The target is 60S ribosomal protein L30 from Microsporidia.

Target sequence: MRGKSNKGDNVTSSLLLAMRTGKYIVGFKRAIKSVIMKKAKCLVISSNFPSTKRKLLEYYSVLAGGLPIIFHSANNEELGSITERGHRLGCISIIDQGEAELIPAKGE

Starting antibody Fv, numbered sequentially along each chain: VH: EVQLVESGGGLVQPGGSLRLSCAASGFDFDDEPMNWVRQAPGKGLEWVSWINYDGDDPYYADSVKGRFTISRDNAKNSLSLQMNSLRDEDTAVYYCARYGFINGDETIDVWGQGTTVTVSS VL: DIQMTQSPSSVSASVGDRVTITCRASQGVKKRLAWYQQKPGKAPKFLIYAASRLASGVPSRFSGSGSGTDFTLTISSLQPEDFATYYCLQRFGRHMTFGGGTKVEIK

The predicted pose of the binder on its target:
């Protein structure tokens, strides 16, 4: 999937590849559980994700040793459409990125 | 165990209103989108409405849009359907149904037992 | 809305028979299709998701196949508890739609 490309397209393309070839969980409360259980490798949230819920994800990310959080430029309607869910989607937890290069390098 | 229990059905005249409720237990209600599905006597299943886990994204079948309002109270583990301007064709058993997440897929996976709404002169 | 055409509308069969039910979508729904079983006076029961994956606790005599517009539910050896009405559901769009149902009756 990855080639010489625009960085914005790269994030969306990487997310879709991770969802197609890897493992993921959707939903805010499930995402928190996945962080607590040390299953989450990366979180992806929509541009309009509620600030209160975002702060809680950031809190659990810090407790987990700095879990990466990607703030996608798409709002929850666009993110739902991009991922073919048929509904709005504000929060995704990546368990295994599969063939994708979505998860930031160590120390990020 | 996962349970959905509907209530609020009854007999109502055309043009009337009725509010259905669904009590959820045995799962994290505020993680799951929810549905109402209905079945007219002797007929098939018809999807009525869907609402996201946080309550901010309702969808409606065209047959009920503008007359029905889906809502949820995550603090009380409760789903509701406000039905206004009821018509004879709204007569049905109404099911509360969970839109579950299963192995990277989503679908209706848990159903309540249903509550009966009869719209009759 | 995506229309789901289910056939046959009914089938008469005996215990041990192989029963095949089809569902056709008016446009492609990929594998975003589920099957449900309903007995009279009861709520529907979740049977198959993603066109072919069995829900927990569903006997292996049930199988599903298909992608896009054409889908099949098969009961390899019909049992007495399988006499019921079966529905497909597409959930590709925001407006989910059920098929019209197939009633499986005793011959």
């Amino acid at each position: 999937m990855r080639g010489k490309s625009n960085k914005g397209d790269n994030v969306t393309s990487s997310l879709l590849l991770a969802m197609r070839t890897g493992k993921y969980i959707v939903g805010f409360k499930r995402a928190i559980k996945s962080v607590i259980m040390k299953k989450a490798k990366c979180l992806v949230i929509s541009s309009n994700f509620p600030s209160t819920k975002r702060k809680l994800l950031e809190y659990y990310s810090v407790l987990a040793g700095g879990l990466p959080i990607i703030f996608h430029s798409a709002n929850n309607e666009e993110l739902g459409s991009i991922t073919e869910r048929g509904h709005r989607l504000g929060c995704i937890s990546i368990i295994d990125q599969g063939e994708a290069e979505l998860i930031p390098a160590k120390g990020e | 165990e996962v349970q959905l229990v509907e209530s609020g059905g009854g007999l109502v005249q055309p043009g009337g209103s009725l509010r259905l409720s669904c009590a959820a237990s045995g799962f994290d209600f505020d993680d799951e989108p929810m549905n109402w599905v209905r079945q007219a006597p002797g007929k098939g299943l018809e999807w009525v409405s869907w609402i996201n886990y946080d309550g901010d994204d309702p969808y409606y079948a065209d047959s009920v849009k503008g007359r029905f309002t889906i809502s949820r109270d995550n603090a009380k583990n409760s789903l509701s359907l406000q039905m206004n301007s009821l018509r004879d064709e709204d007569t049905a058993v109404y099911y509360c149904a969970r839109y579950g997440f299963i192995n990277g897929d989503e679908t209706i996976d848990v159903w309540g037992q249903g509550t009966t709404v009869t719209v009759s002169s | 809305d995506i229309q789901m055409t289910q056939s046959p509308s009914s089938v008469s069969a005996s215990v041990g028979d192989r029963v095949t039910i089809t569902c056709r979508a008016s446009q492609g729904v990929k594998k975003r299709l589920a099957w449900y079983q309903q007995k009279p006076g009861k709520a529907p029961k979740f049977l198959i998701y993603a066109a072919s994956r069995l829900a927990s606790g569903v006997p292996s005599r049930f199988s599903g196949s298909g992608s896009g517009t054409d889908f099949t539910l098969t009961i390899s050896s019909l049992q007495p508890e399988d006499f019921a009405t079966y529905y497909c559901l597409q959930r590709f769009g925001r407006h989910m739609t059920f098929g019209g149902g197939t009633k499986v009756e005793i011959k």

Nothing here is measured: all structures and effects on binding are computational predictions.

## Candidate 1: VH Y53D + G104N

In the starting design, VH Tyr53 only grazes target Gly27 and Lys53, and VH Gly104 makes a backbone hydrogen bond to target Tyr24. Predicted binding is much stronger, and this candidate becomes the parent sequence.

Asp53 hydrogen-bonds to the backbone of target Phe28 and Lys29, and neighbouring VH Asp54 gains a salt bridge to Lys29. Asn104 keeps the original bond, rests against Tyr24 and adds bonds to the target backbone at Gly22 and Tyr24. Short polar side chains probably suit this exposed backbone, though their contributions cannot be separated.

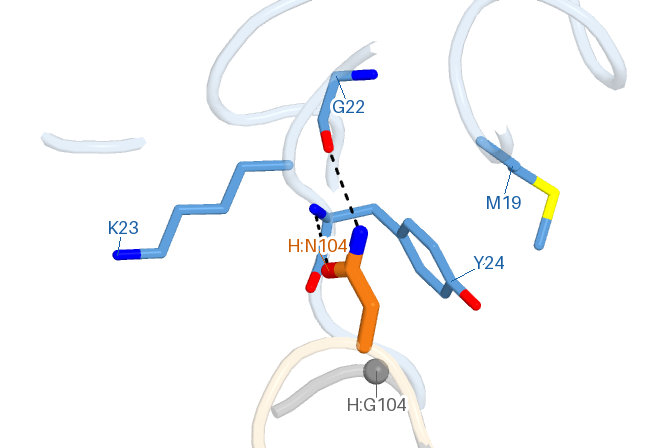
VH G104N near target Gly22 and Tyr24, with the old side chain gray, the new one orange and target residues blue. Throughout, dashed lines are the polar contacts of just the one model drawn; the text goes by what most predictions agree on, which may be fewer bonds.

## Candidate 2: VH W50N + VL R91Q

VH Trp50 lies against target His87, while VL Arg91 skims target Glu84, Arg85 and Gly86. Computed binding goes down, so the parent sequence stays.

Asn50 hardly reaches the target, and Gln91 remains peripheral. Losing the broad aromatic surface against His87 is a plausible cause.

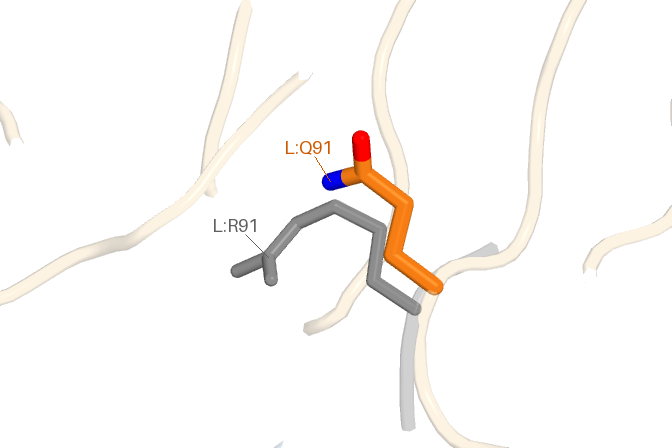
VL R91Q, with no target residue near enough to draw.

## Candidate 3: VH D57S + VL F92Y

VH Asp57 packs against target Arg88 and forms a salt bridge with it, and VL Phe92 contacts target Glu84. The pair is predicted to be deleterious and is dropped.

Tyr92 preserves the Glu84 contact, but Ser57 only brushes target Asn76 and Arg88. Serine may be too small to keep Arg88 engaged.

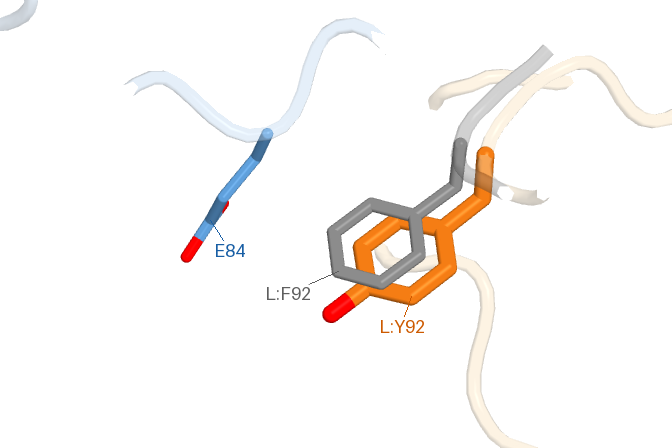
VL F92Y beside target Glu84.

## Candidate 4: VH D28G + E32R

VH Asp28 and Glu32 form salt bridges with target Lys33 and Arg30, respectively. The modelled interaction gets weaker, and neither change is kept.

Neither new residue holds a steady contact, and VH Phe101 loses its packing against target Tyr24 and Ile25. Removing two acids that face a basic helix probably costs charge complementarity.

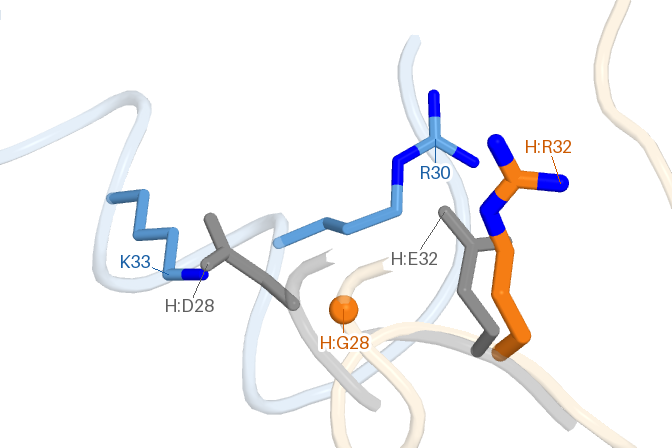
VH D28G + E32R with target Arg30 and Lys33.

## Candidate 5: VH E32D + N104G

VH Glu32 pairs with target Arg30, and VH Asn104 bonds to the backbone of target Gly22 and Tyr24. The combination is predicted to be neutral, and the parent sequence stands.

Asp32 retains the salt bridge, so a shorter acid seems sufficient. Gly104 keeps only its backbone bond to Tyr24. The contacts do not explain why losing the asparagine's interactions has so little effect.

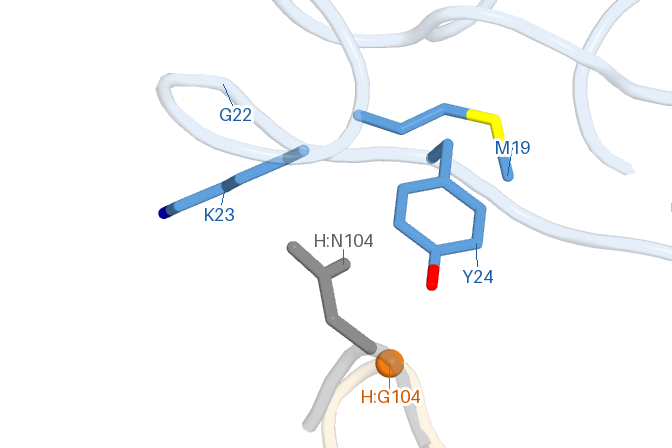
VH N104G near target Gly22, Lys23 and Tyr24.

## Candidate 6: VH D53Y + VL H95D

VH Asp53 bonds to the backbone of target Phe28 and Lys29, whereas VL His95 has no stable contact. This candidate is expected to be a much weaker binder and is set aside.

Tyr53 leans on target Gly27 without those bonds, and the salt bridges from VH Asp54 to target Lys29 and VH Asp56 to target Lys53 disappear. Asp95 makes no lasting contact. This suggests a disrupted CDR-H2 network, although an indirect effect of Asp95 remains possible.

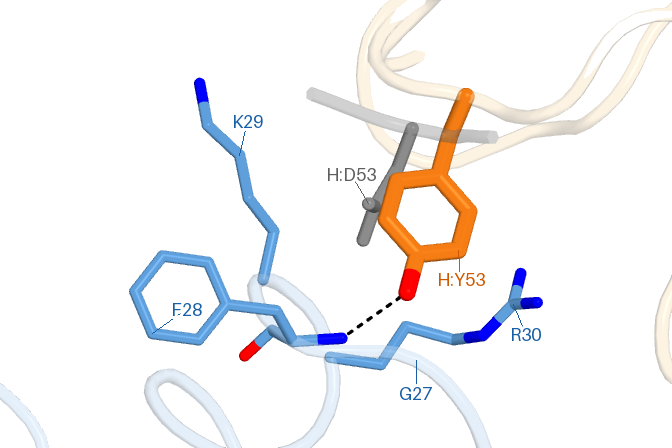
VH D53Y with target Gly27, Phe28 and Lys29.

## Candidate 7: VH E106R + VL R32K

VH Glu106 touches target Val26, forms a salt bridge with Arg85 and hydrogen-bonds to His87. VL Arg32 bonds to the backbone of target Thr83 and Glu84 and lies against Glu84 and Arg85. Computed binding goes down sharply, and the changes are discarded.

The complex cannot be placed reliably, so the new contacts are unknown. One possibility is that Arg106 turns attraction to target Arg85 into repulsion.

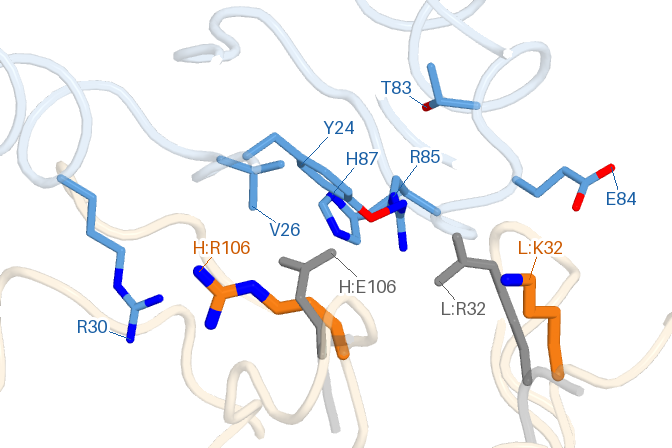
VH E106R + VL R32K with target Val26, Glu84, Arg85 and His87.

## Candidate 8: VH D53R + VL K30I

VH Asp53 holds the target backbone at Phe28 and Lys29, and VL Lys30 forms a salt bridge with target Glu84. Predicted binding is much weaker, leaving the parent sequence in place.

Arg53 loses the backbone bonds and brings positive charge close to target Arg30, while Ile30 scarcely meets Glu84. Repulsion and lost polar contacts may both contribute. As in candidate 6, VH Asp54 also loses its bridge to target Lys29.

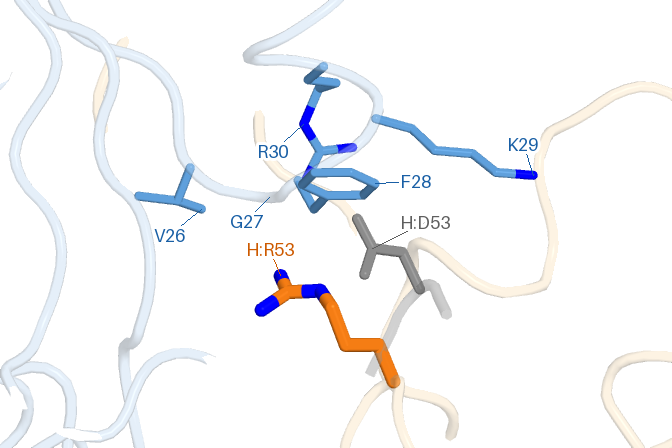
VH D53R near target Phe28, Lys29 and Arg30.

## Candidate 9: VH Y99R + F101M

VH Tyr99 contacts target His87, and VH Phe101 covers target Tyr24, Ile25, Val26 and Arg30. Computed binding is essentially unchanged, and the pair is not adopted.

Met101 covers the same residues, suggesting that this patch accepts hydrophobic bulk without a ring. Arg99 bonds to the backbone of target Arg85, perhaps offsetting the lost His87 contact.

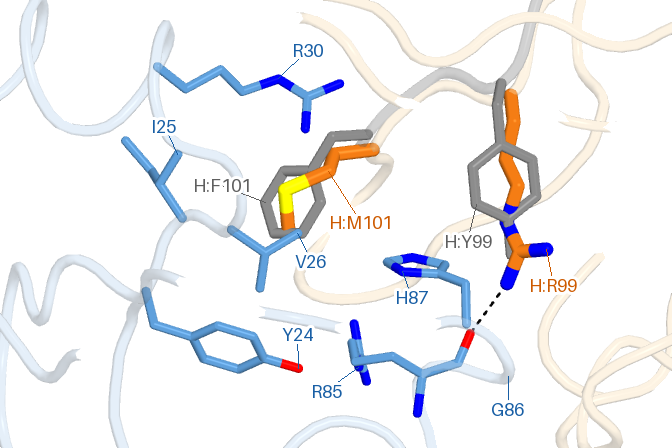
VH Y99R + F101M with target Tyr24, Val26, Arg85 and His87.

## Candidate 10: VL R94Y + M96K

VL Arg94 forms a salt bridge with target Glu77, and VL Met96 has no persistent contact. The modelled interaction gets stronger, and both changes enter the parent sequence.

Tyr94 bonds to the backbone of Glu77 and packs against target Glu77, Gly86 and His87. Lys96 adds a bond to the Gly86 backbone. Together, these contacts probably outweigh the lost salt bridge.

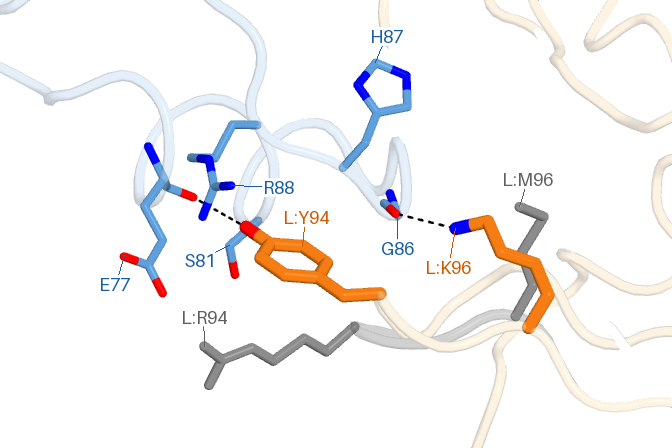
VL R94Y + M96K with target Glu77, Gly86 and His87.

## Candidate 11: VH D31R + P58I

VH Asp31 contacts target Arg30 and forms a salt bridge with Lys33, while VH Pro58 just reaches target Arg88. This candidate is expected to be a stronger binder and becomes the parent sequence.

Arg31 lies along target Lys29 and Lys33 despite their like charge. Ile58 makes a backbone hydrogen bond to Arg88, possibly because replacing proline frees the backbone. Salt bridges also form from VH Asp30 to target Lys29 and VH Glu106 to target Arg30. Neither change can be credited alone.

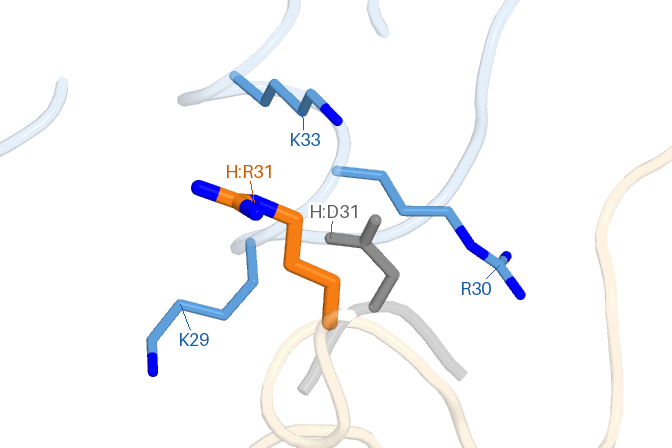
VH D31R beside target Lys29, Arg30 and Lys33.

## Candidate 12: VH R31S + VL F92H

VH Arg31 rests on target Lys29 and Lys33, and VL Phe92 on target Glu84. Predicted binding stays about the same, so the parent sequence is retained.

Ser31 makes only glancing contact, while His92 still meets Glu84. The arginine's packing appears dispensable, perhaps because it comes with repulsion.

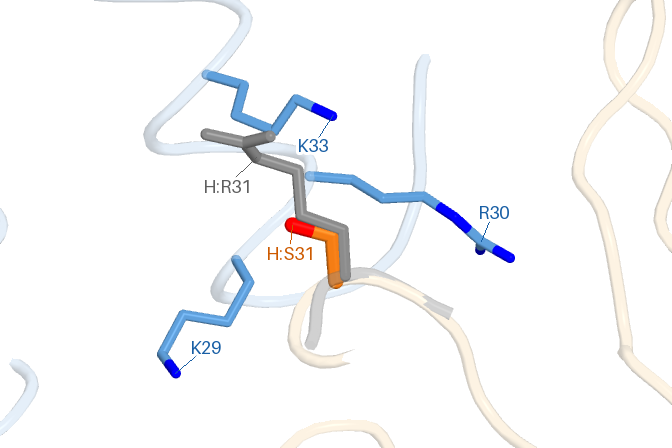
VH R31S with target Lys29, Arg30 and Lys33.

## Candidate 13: VH D57Y + N104E

VH Asp57 pairs with target Arg88, and VH Asn104 hydrogen-bonds to target Gly22, Tyr24 and Arg85. Together the changes are predicted to be deleterious and are not carried forward.

Tyr57 bonds to target Asn76 and touches Arg88, but the salt bridge goes, as do contacts from VH Ile58 and Tyr59 to Arg88. Glu104 keeps its backbone bonds but loses those from the side chain, which lacks asparagine's donor group. Either site could account for the decline.

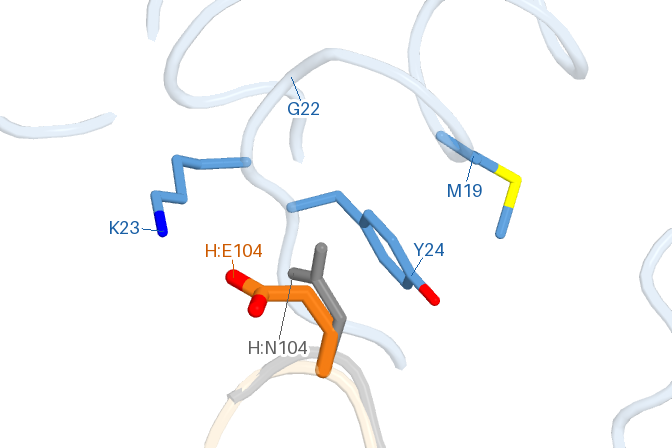
VH N104E near target Gly22, Lys23 and Tyr24.

## Candidate 14: VH R31E + D57W

VH Arg31 lies against target Lys29 and Lys33, and VH Asp57 bridges to target Arg88. The modelled interaction is about as strong as before, and the parent sequence stays.

Glu31 gains a salt bridge to Lys33, and Trp57 spreads over target Asn76, Arg88 and Leu89, while VH Asp53 and Asp54 lose some contacts. Gains and losses may cancel, with broad packing standing in for the charge pair at position 57.

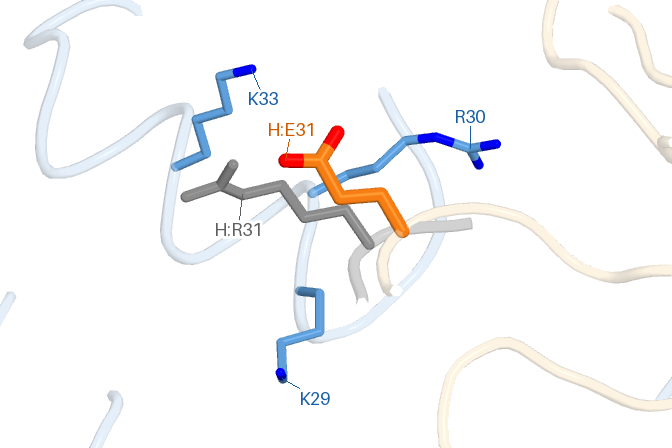
VH R31E with target Lys29, Arg30 and Lys33.

## Candidate 15: VH R31E + VL Y94V

VH Arg31 contacts target Lys29 and Lys33, and VL Tyr94 engages target Glu77, Gly86 and His87. The pair is predicted to be neutral and is not kept.

Glu31 again bridges to Lys33, whereas Val94 loses the Glu77 backbone bond and most of the packing. Either the effects offset each other or Tyr94 matters less than its contacts suggest.

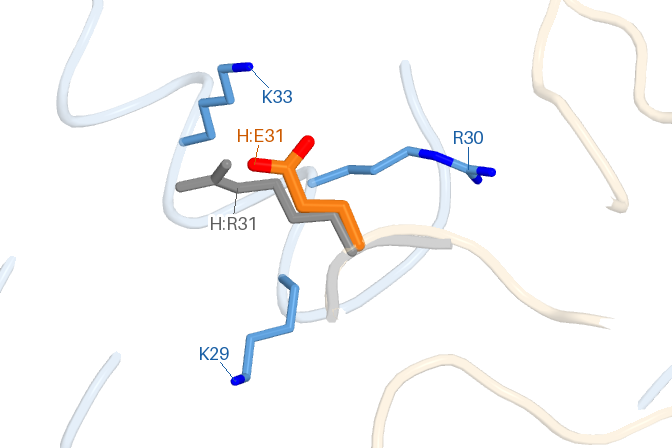
VH R31E beside target Lys29, Arg30 and Lys33.

## Final design and what the predictions favor

Candidate 11 is the best design overall and is expected to be a much stronger binder than the start. It carries VH D31R + Y53D + P58I + G104N and VL R94Y + M96K.

Final sequence: VH: EVQLVESGGGLVQPGGSLRLSCAASGFDFDREPMNWVRQAPGKGLEWVSWINDDGDDIYYADSVKGRFTISRDNAKNSLSLQMNSLRDEDTAVYYCARYGFINNDETIDVWGQGTTVTVSS VL: DIQMTQSPSSVSASVGDRVTITCRASQGVKKRLAWYQQKPGKAPKFLIYAASRLASGVPSRFSGSGSGTDFTLTISSLQPEDFATYYCLQRFGYHKTFGGGTKVEIK

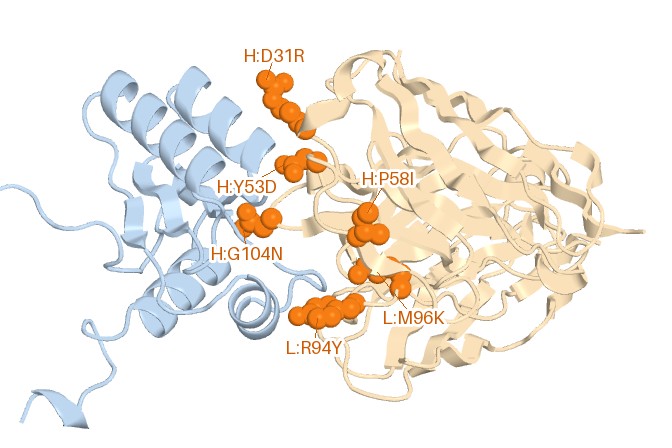
The final complex, with the target pale blue, the binder pale orange and side chains that differ from the start as orange spheres.

Because the changes come in pairs, preferences at single positions are inferences. The predictions favor an acidic VH surface facing the target's basic residues: Asp53 at the Phe28–Lys29 backbone, Glu106 between Arg30 and Arg85, and acids at 28 and 32 toward Lys33 and Arg30. They also favor hydrogen bonds along the target backbone, as made by VH Asn104, VL Tyr94 and VL Lys96, although glycine at 104 and valine at 94 each appear in a neutral pair.

For packing, the models favor VH Trp50 against target His87 and phenylalanine or methionine at VH 101 over the target's Tyr24–Val26 strand. Target Arg88 is well served by VH Asp57 and Ile58, and target Glu84 by VL Lys30 and Arg32. VH 31 tolerates varied side chains. The changes to avoid are those seen in pairs with weaker predicted binding, chiefly tyrosine or arginine at VH 53, arginine at VH 32 or 106, and small side chains at VH 50 or 57.